The target is ATP synthase subunit delta from Bacteroidales, or possibly one domain of it.

Target sequence: MSEGVIPGRYATALYKYVSDKGLSSKLYTIAKEVERAYASTSELRKTLINPVVSVSDKISIMNAIVGKETDKHYQTFVKFVIESKREEYLREIFLKYSQLYRKKNNISLVEVTTAVELDDKTLEKITSLISQKVTGEVEAIYKVDPTIIGGFIIKIDSQQLDSSIDRELKNMRLKLVNSSKV

Starting minibinder sequence: MSKKSKTKKKKKERKKRIKKELKKMKKLYNNGKEKEALKLAKKIAKRIAEDEDFDEKSAYYLAQAIQIA

Predicted structure:
Amino acid sequence: MSEGVIPGRYATALYKYVSDKGLSSKLYTIAKEVERAYASTSELRKTLINPVVSVSDKISIMNAIVGKETDKHYQTFVKFVIESKREEYLREIFLKYSQLYRKKNNISLVEVTTAVELDDKTLEKITSLISQKVTGEVEAIYKVDPTIIGGFIIKIDSQQLDSSIDRELKNMRLKLVNSSKV
Amino acid sequence: MSKKSKTKKKKKERKKRIKKELKKMKKLYNNGKEKEALKLAKKIAKRIAEDEDFDEKSAYYLAQAIQIA
């Protein structure tokens, strides 16, 4: 059995569980909060896999990171996973859930990483250009990483990936280079 | 009996067994034996998640196990 498929299976089950209750969108909001917590706090993963930390404390931690967005279905799922000793998969489960949700709802995710901070106009142009080329909603993540080579990384997670999308990515890189010089 | 027919029969038998265990789990829960139902739910969930024949029905069964918790 490949360990790589297990988080996706839990994510699929979570999607079915909450979709039957009309809560798939709410769980998407929660899943994004979970990922923000993992990304901003390196100690979160370490604490959750630490066997000295009690099941009750692990559950409390997972509820705290989503704050006001918490929901009894999220709480039930997280408790189930931790009590099944599968908490090491929690981050990937929620990443896979977010991917599944975007697939089911025709949402395209655009990740832009640049070596230097872009102005708001340039960021808005990126989102607008992609929105013109895909159907459905476009969500954007922007970050600055001074260590990257080549100045720009643009990644698109979309079911509408084809050669026209690839051409638009090339065009956006040219526009980004021209805009960053001004 | 062909290889394809034998494989299909084995898949049916595994799904039938999972369905039977889920019924037992629900019976335990309905009879107020929540600890026993939860223990069985965790066991069934691990079996479903690790089944080489995971499909759409498997995802539904795993969701049912989660719901009991």
């Amino acid at each position: 059995m490949s360990e790589g498929v297990i988080p996706g299976r839990y994510a699929t089950a979570l999607y079915k569980y909450v979709s039957d209750k009309g809560l798939s969108s709410k769980l998407y909001t929660i899943a994004k909060e979970v990922e923000r917590a993992y990304a901003s706090t390196s100690e979160l993963r370490k604490t959750l896999i630490n066997p000295v930390v009690s099941v009750s404390d692990k559950i409390s931690i997972m509820n705290a990171i989503v704050g006001k967005e918490t929901d009894k279905h999220y709480q039930t799922f997280v408790k189930f996973v931790i009590e099944s000793k599968r908490e090491e998969y929690l981050r990937e489960i929620f990443l896979k859930y977010s991917q599944l949700y975007r697939k089911k709802n025709n949402i395209s995710l655009v990740e832009v990483t640049t070596a230097v901070e872009l102005d708001d106009k340039t960021l808005e142009k990126i989102t607008s250009l992609i929105s013109q080329k895909v159907t459905g909603e476009v969500e954007a993540i922007y970050k600055v990483d001074p260590t990257i080579i080549g100045g720009f990384i643009i990644k698109i997670d979309s079911q509408q990936l084809d050669s026209s999308i690839d051409r638009e990515l090339k065009n956006m890189r040219l526009k980004l280079v021209n805009s960053s010089k001004v | 009996m062909s290889k394809k027919s034998k494989t299909k029969k084995k898949k049916k038998e595994r799904k039938k067994r999972i369905k039977k265990e889920l019924k037992k789990m629900k019976k335990l829960y309905n009879n107020g034996k929540e600890k026993e139902a939860l223990k069985l739910a965790k066991k069934i969930a691990k079996r479903i998640a690790e089944d080489e024949d995971f499909d759409e029905k498997s995802a539904y069964y795993l969701a049912q196990a989660i719901q009991i918790a």

All structures here are computed, as is every verdict on whether a change strengthens, weakens or maintains binding; none is measured.

The first mutant of the binder is F54R+Q67L. F54, in the loop between helices 2 and 3, rests against target R9, while Q67, in helix 3, lies against target Y17. Computed binding goes down, and no reliable binding pose emerges. An arginine beside R9 could be repelled by it, but the two substitutions cannot be judged separately here.

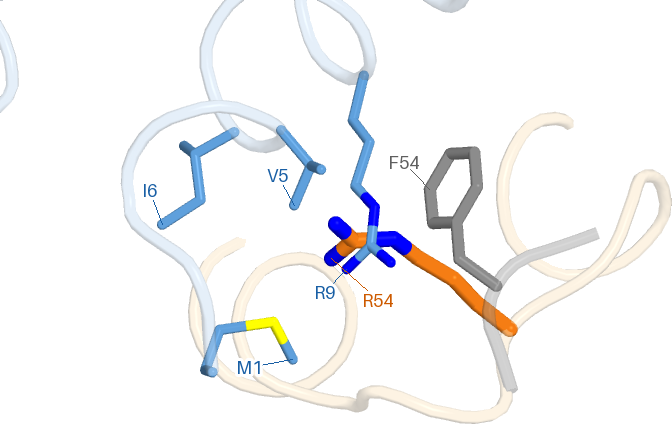
F54R overlaid on the starting pose near target M1, V5, I6 and R9, with the old side chain gray, the new one orange and target residues blue. Only one of the repeated predictions is pictured each time, with dashes for its possible hydrogen bonds; a bond that most other predictions lack is treated as absent in the text.

E50Q removes the charge from a helix 2 glutamate that forms a salt bridge with target R86. The substitution is predicted to be harmless, though no real gain, and is not kept. Q50 lies against target M1 and R86, and the salt bridge from binder E56 to target K16 also disappears. Either these charge pairs contribute little or the glutamine's packing makes up for them.

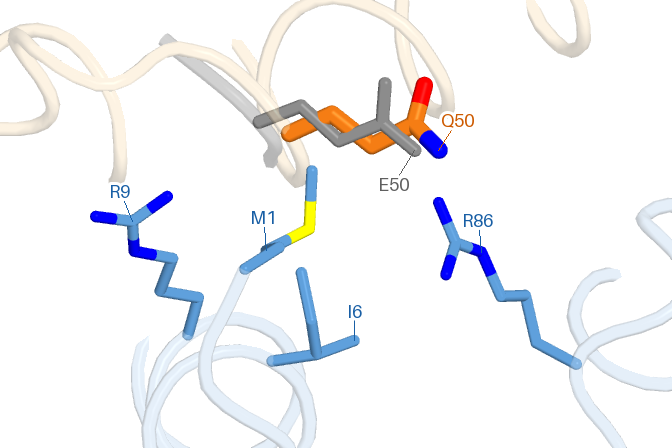
E50Q with target M1, I6, R9 and R86.

F54K replaces only the ring that rests on target R9. This is predicted to be harmful, and the binder has no well-defined placement. An aromatic ring can lie flat along an arginine, whereas lysine offers a narrow chain and a like charge, which may explain the loss.

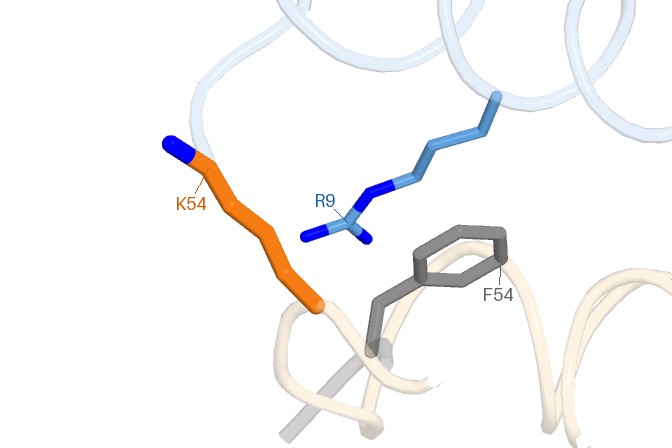
F54K overlaid on the starting pose beside target R9.

Q67S shortens the helix 3 side chain that meets target Y17. Computed binding goes up sharply, and this mutant becomes the current lead. S67 still touches Y17, although binder I66 no longer does. Binder L38 now reaches target F80, and F54 reaches target T12. A small residue at 67 may let the helices settle more comfortably against the target.

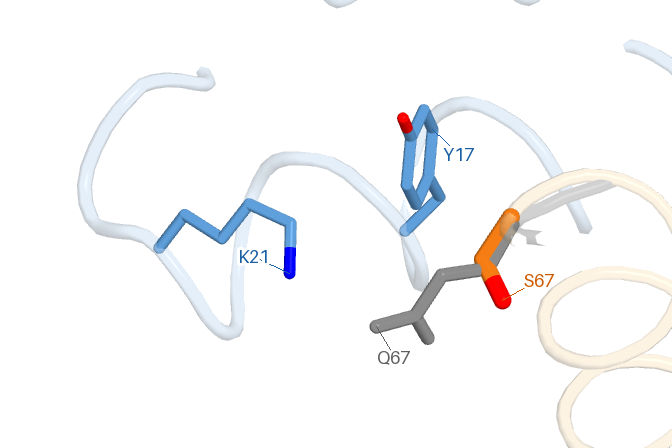
Q67S with target Y17 and K21.

With S67 in place, I48Y puts a large aromatic group in helix 2, where isoleucine only grazes target R9. Computed binding falls steeply. Tyrosine makes no more of R9 than isoleucine did. Binder I66 regains target Y17, while L38 loses target F80 and F54 loses target T12. The effect may be indirect, through the packing of the binder's own helices.

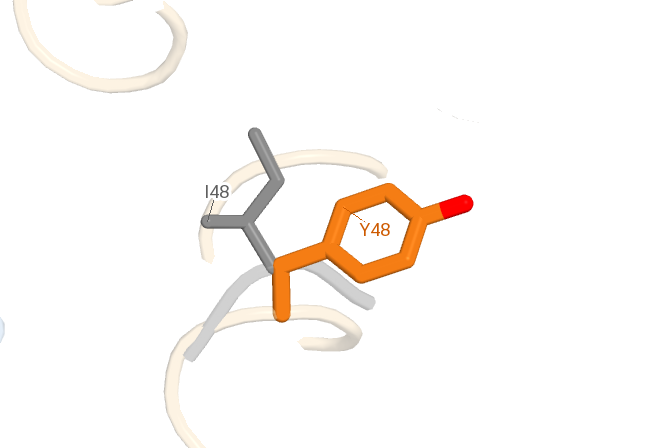
I48Y, with no target residue near enough to be drawn.

F54W+A63F enlarges two side chains: F54, which lies on target R9 and T12, and A63 in helix 3, which faces target Y17. The pair is predicted to be very harmful, and the model finds no convincing pose. Alanine allows a helix to approach closely, so a ring at 63 may crowd the target, although the tryptophan could also be responsible.

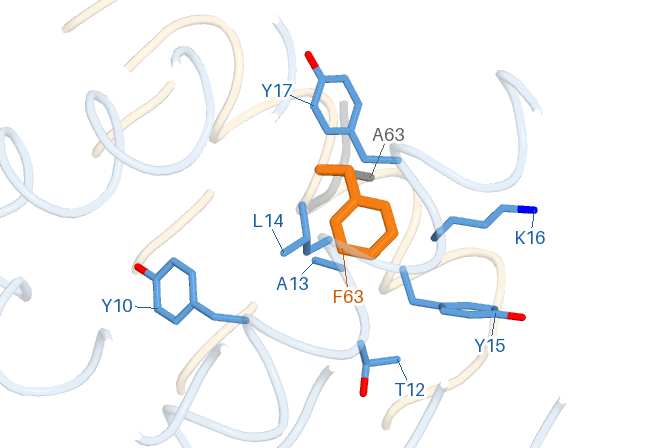
A63F overlaid on the current lead's pose amid target Y10, T12, A13, L14, Y15, K16 and Y17.

F54I exchanges the ring on target R9 and T12 for a branched aliphatic group. Computed binding drops a long way, leaving the pose uncertain. Since isoleucine is uncharged, repulsion cannot account for every loss at this position. The flat shape and size of phenylalanine probably matter as well.

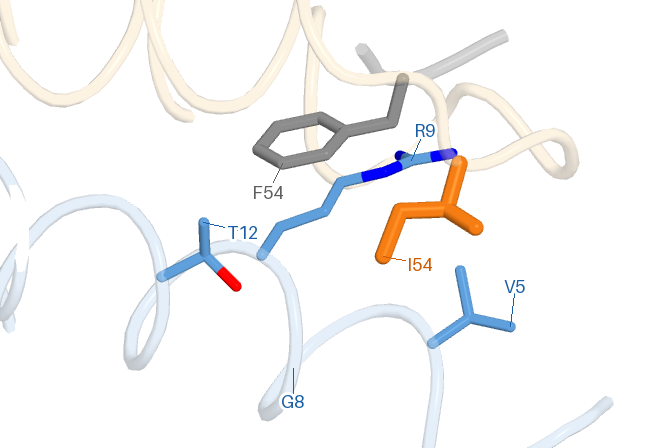
F54I with target V5, G8, R9 and T12.

In L38I+E52N, the old helix 2 leucine touches target F80, and the old loop glutamate brushes target R9. The predicted harm is large. Neither new residue holds a stable contact with the target, and binder F54 loses target T12 as I66 regains target Y17. Isoleucine branches nearer the backbone than leucine and may fail to reach F80, but the asparagine's share is unknown.

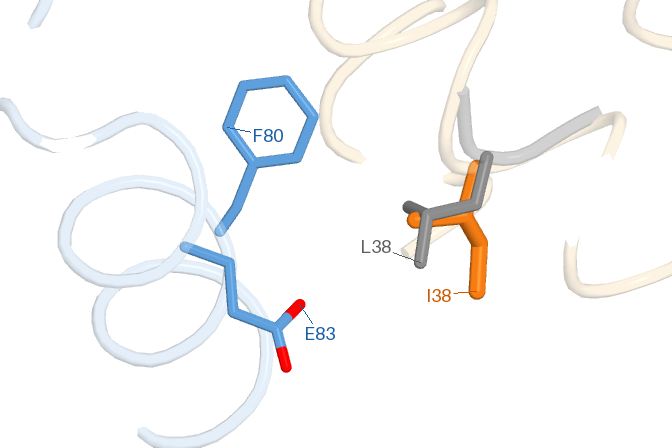
L38I with target F80 and E83.

A65L adds bulk to a helix 3 position at the very edge of target F80. Computed binding goes down. Leucine remains just as marginal to F80. Binder I66 picks up target A13 and Y17, but L38 leaves F80 and F54 leaves target T12. The added volume seems to redistribute the packing without supplying a useful contact of its own.

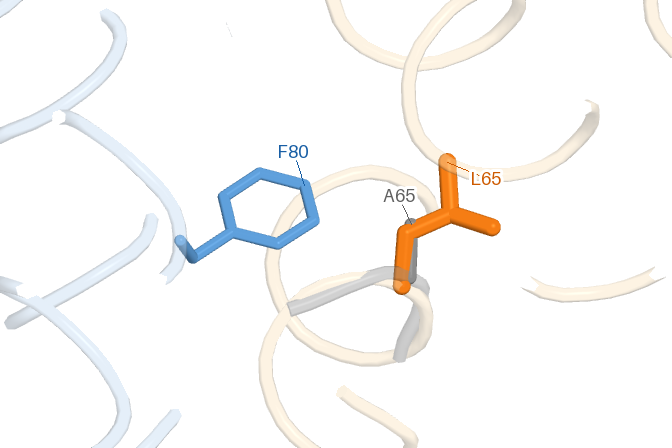
A65L beside target F80.

L62R alters a helix 3 leucine that nestles against target Y10 and A13. It is predicted to be severely harmful, and no dependable pose is found. That surface is largely nonpolar, so an arginine would probably have to give up water without finding an acidic partner. Target R9 nearby may add repulsion.

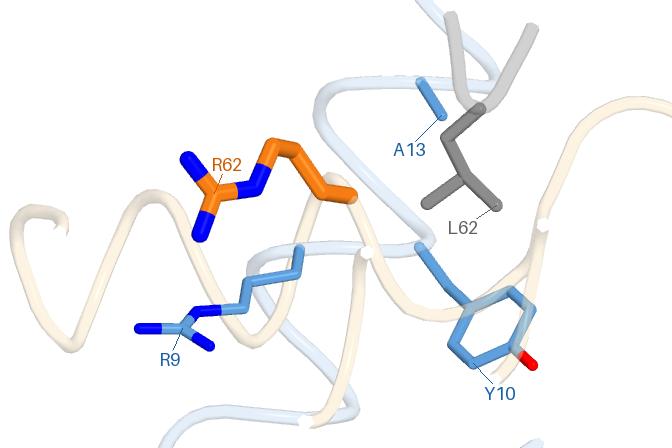
L62R overlaid on the current lead's pose near target R9, Y10 and A13.

I48V+A63I trims the residue that skims target R9 and enlarges the alanine facing target Y17. Computed binding goes down heavily, and the binder's position becomes uncertain. Both mutants with a larger residue at 63 fit the idea that space is tight there. Neither isolates that change, however, and position 48 has already proved sensitive.

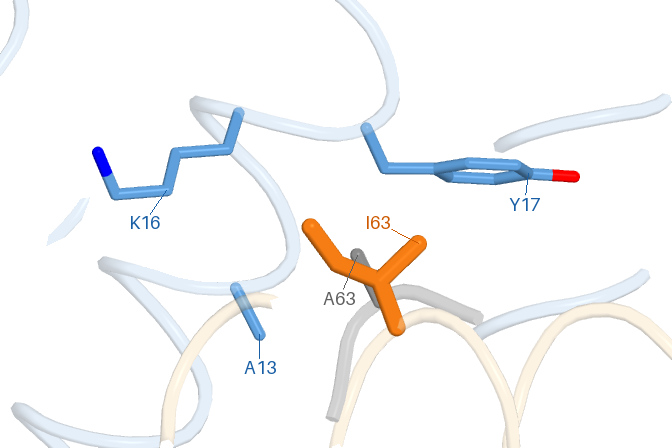
A63I with target A13, K16 and Y17.

A45Q+I66L changes two neighbors of target F80: A45 in helix 2 and I66 in helix 3, which also touches target F77. The combination is predicted to do great harm. The binder shifts, with Q45 still on F80 but L66 now on target Y17 instead. Binder L38 and K42 lose F80, and K42 loses its packing on target E83. Binder A49 gains F80, while F54 gains target Y10 and a backbone hydrogen bond to target R9. These new contacts apparently cannot replace the original fit around F80, which either substitution might disturb.

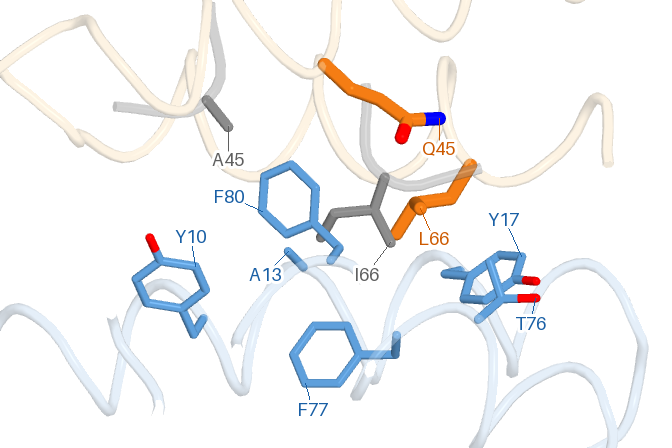
A45Q+I66L with target Y10, A13, Y17, T76, F77 and F80.

E52P+Y60E replaces the loop glutamate that brushes target R9 and a helix 3 tyrosine lying against target K16. Computed binding goes up, and both substitutions join S67 in the current lead. P52 has no lasting target contact, while E60 lies along K16. Proline may stiffen the loop, and glutamate complements the lysine's charge, though no salt bridge is seen between them. Neither can be credited alone. Binder I66 regains target Y17 and F54 loses target T12, as in several weaker mutants, so those shifts do not explain the result.

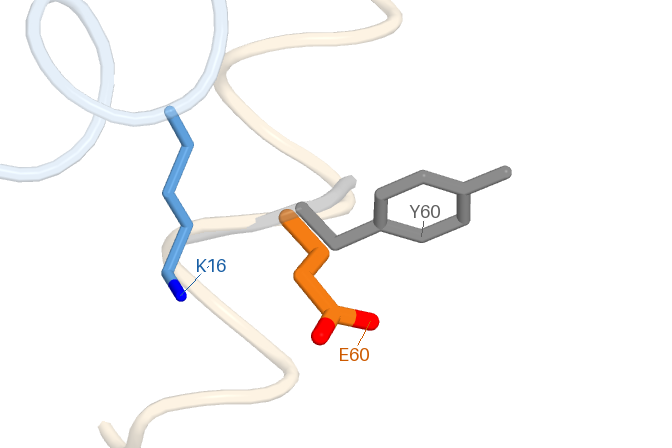
Y60E beside target K16.

L62K+I66R places positive charges where L62 meets target Y10 and A13 and where I66 meets target Y17, F77 and F80. Computed binding plunges, and no trustworthy pose remains. As with L62R, the likely cost is forcing charge onto a hydrophobic surface.

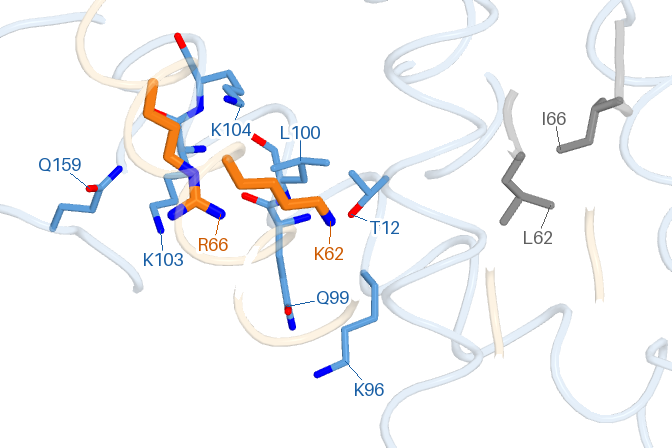
L62K+I66R overlaid on the current lead's pose, with target T12, K96, Q99, L100, K103, K104 and Q159 drawn.

L62W+I66E puts a bulky ring and an acid in place of the same leucine and isoleucine, which together span target Y10, A13, Y17, F77 and F80. This pair is predicted to be highly harmful, with no clear docking arrangement. Tryptophan may be too large for the site, and glutamate is poorly suited to burial among aromatic rings. Either could account for the loss.

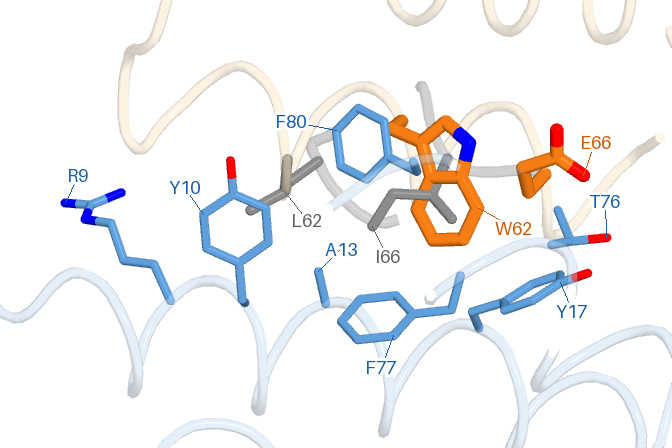
L62W+I66E with target R9, Y10, A13, Y17, T76, F77 and F80.

The best design overall carries E52P+Y60E+Q67S. Its predicted binding is far better than that of the starting design, and its interface is modelled with confidence.

Final sequence: MSKKSKTKKKKKERKKRIKKELKKMKKLYNNGKEKEALKLAKKIAKRIAEDPDFDEKSAEYLAQAISIA

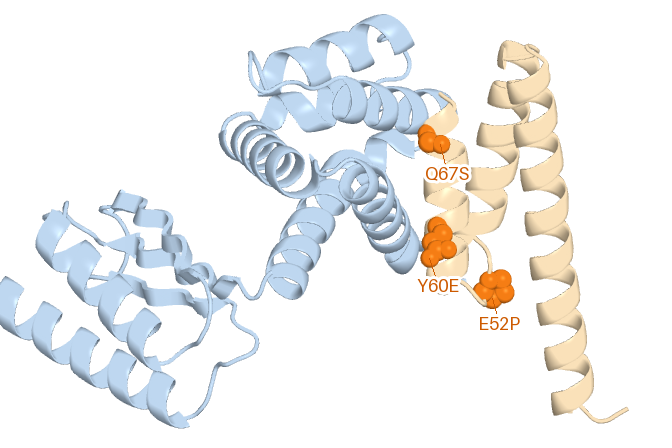
The final complex, with the target pale blue, the binder pale orange and the side chains that differ from the start as orange spheres.

Against this target, the predictions favor a close hydrophobic fit to the helical surface formed by Y10, A13, Y17, F77 and F80. Binder positions 62 and 66 cover it, best with the medium-sized aliphatic residues leucine and isoleucine. Binder L38, A41, K42, A45 and A69 gather around target F80. The L38 contact accompanies the largest predicted gain and is missing from several weaker mutants. Small side chains suit the approach to target Y17: serine at 67 has direct support, and alanine at 63 has support only from paired substitutions.

Beside target R9, the predictions favor phenylalanine at binder position 54, together with backbone hydrogen bonds from A49 and D51. Complementary charges line the rim, with binder K42 paired to target E83, E50 to target R86 and E56 to target K16, although the last two appear dispensable in E50Q. Proline at 52 and glutamate at 60 are favored as a pair.

The changes to avoid, on these predictions, are charge at binder positions 62 and 66, replacement of F54, and extra bulk at 48 or 65, where larger residues make no better contact with the target. Enlarging 45 or 63 is also suspect.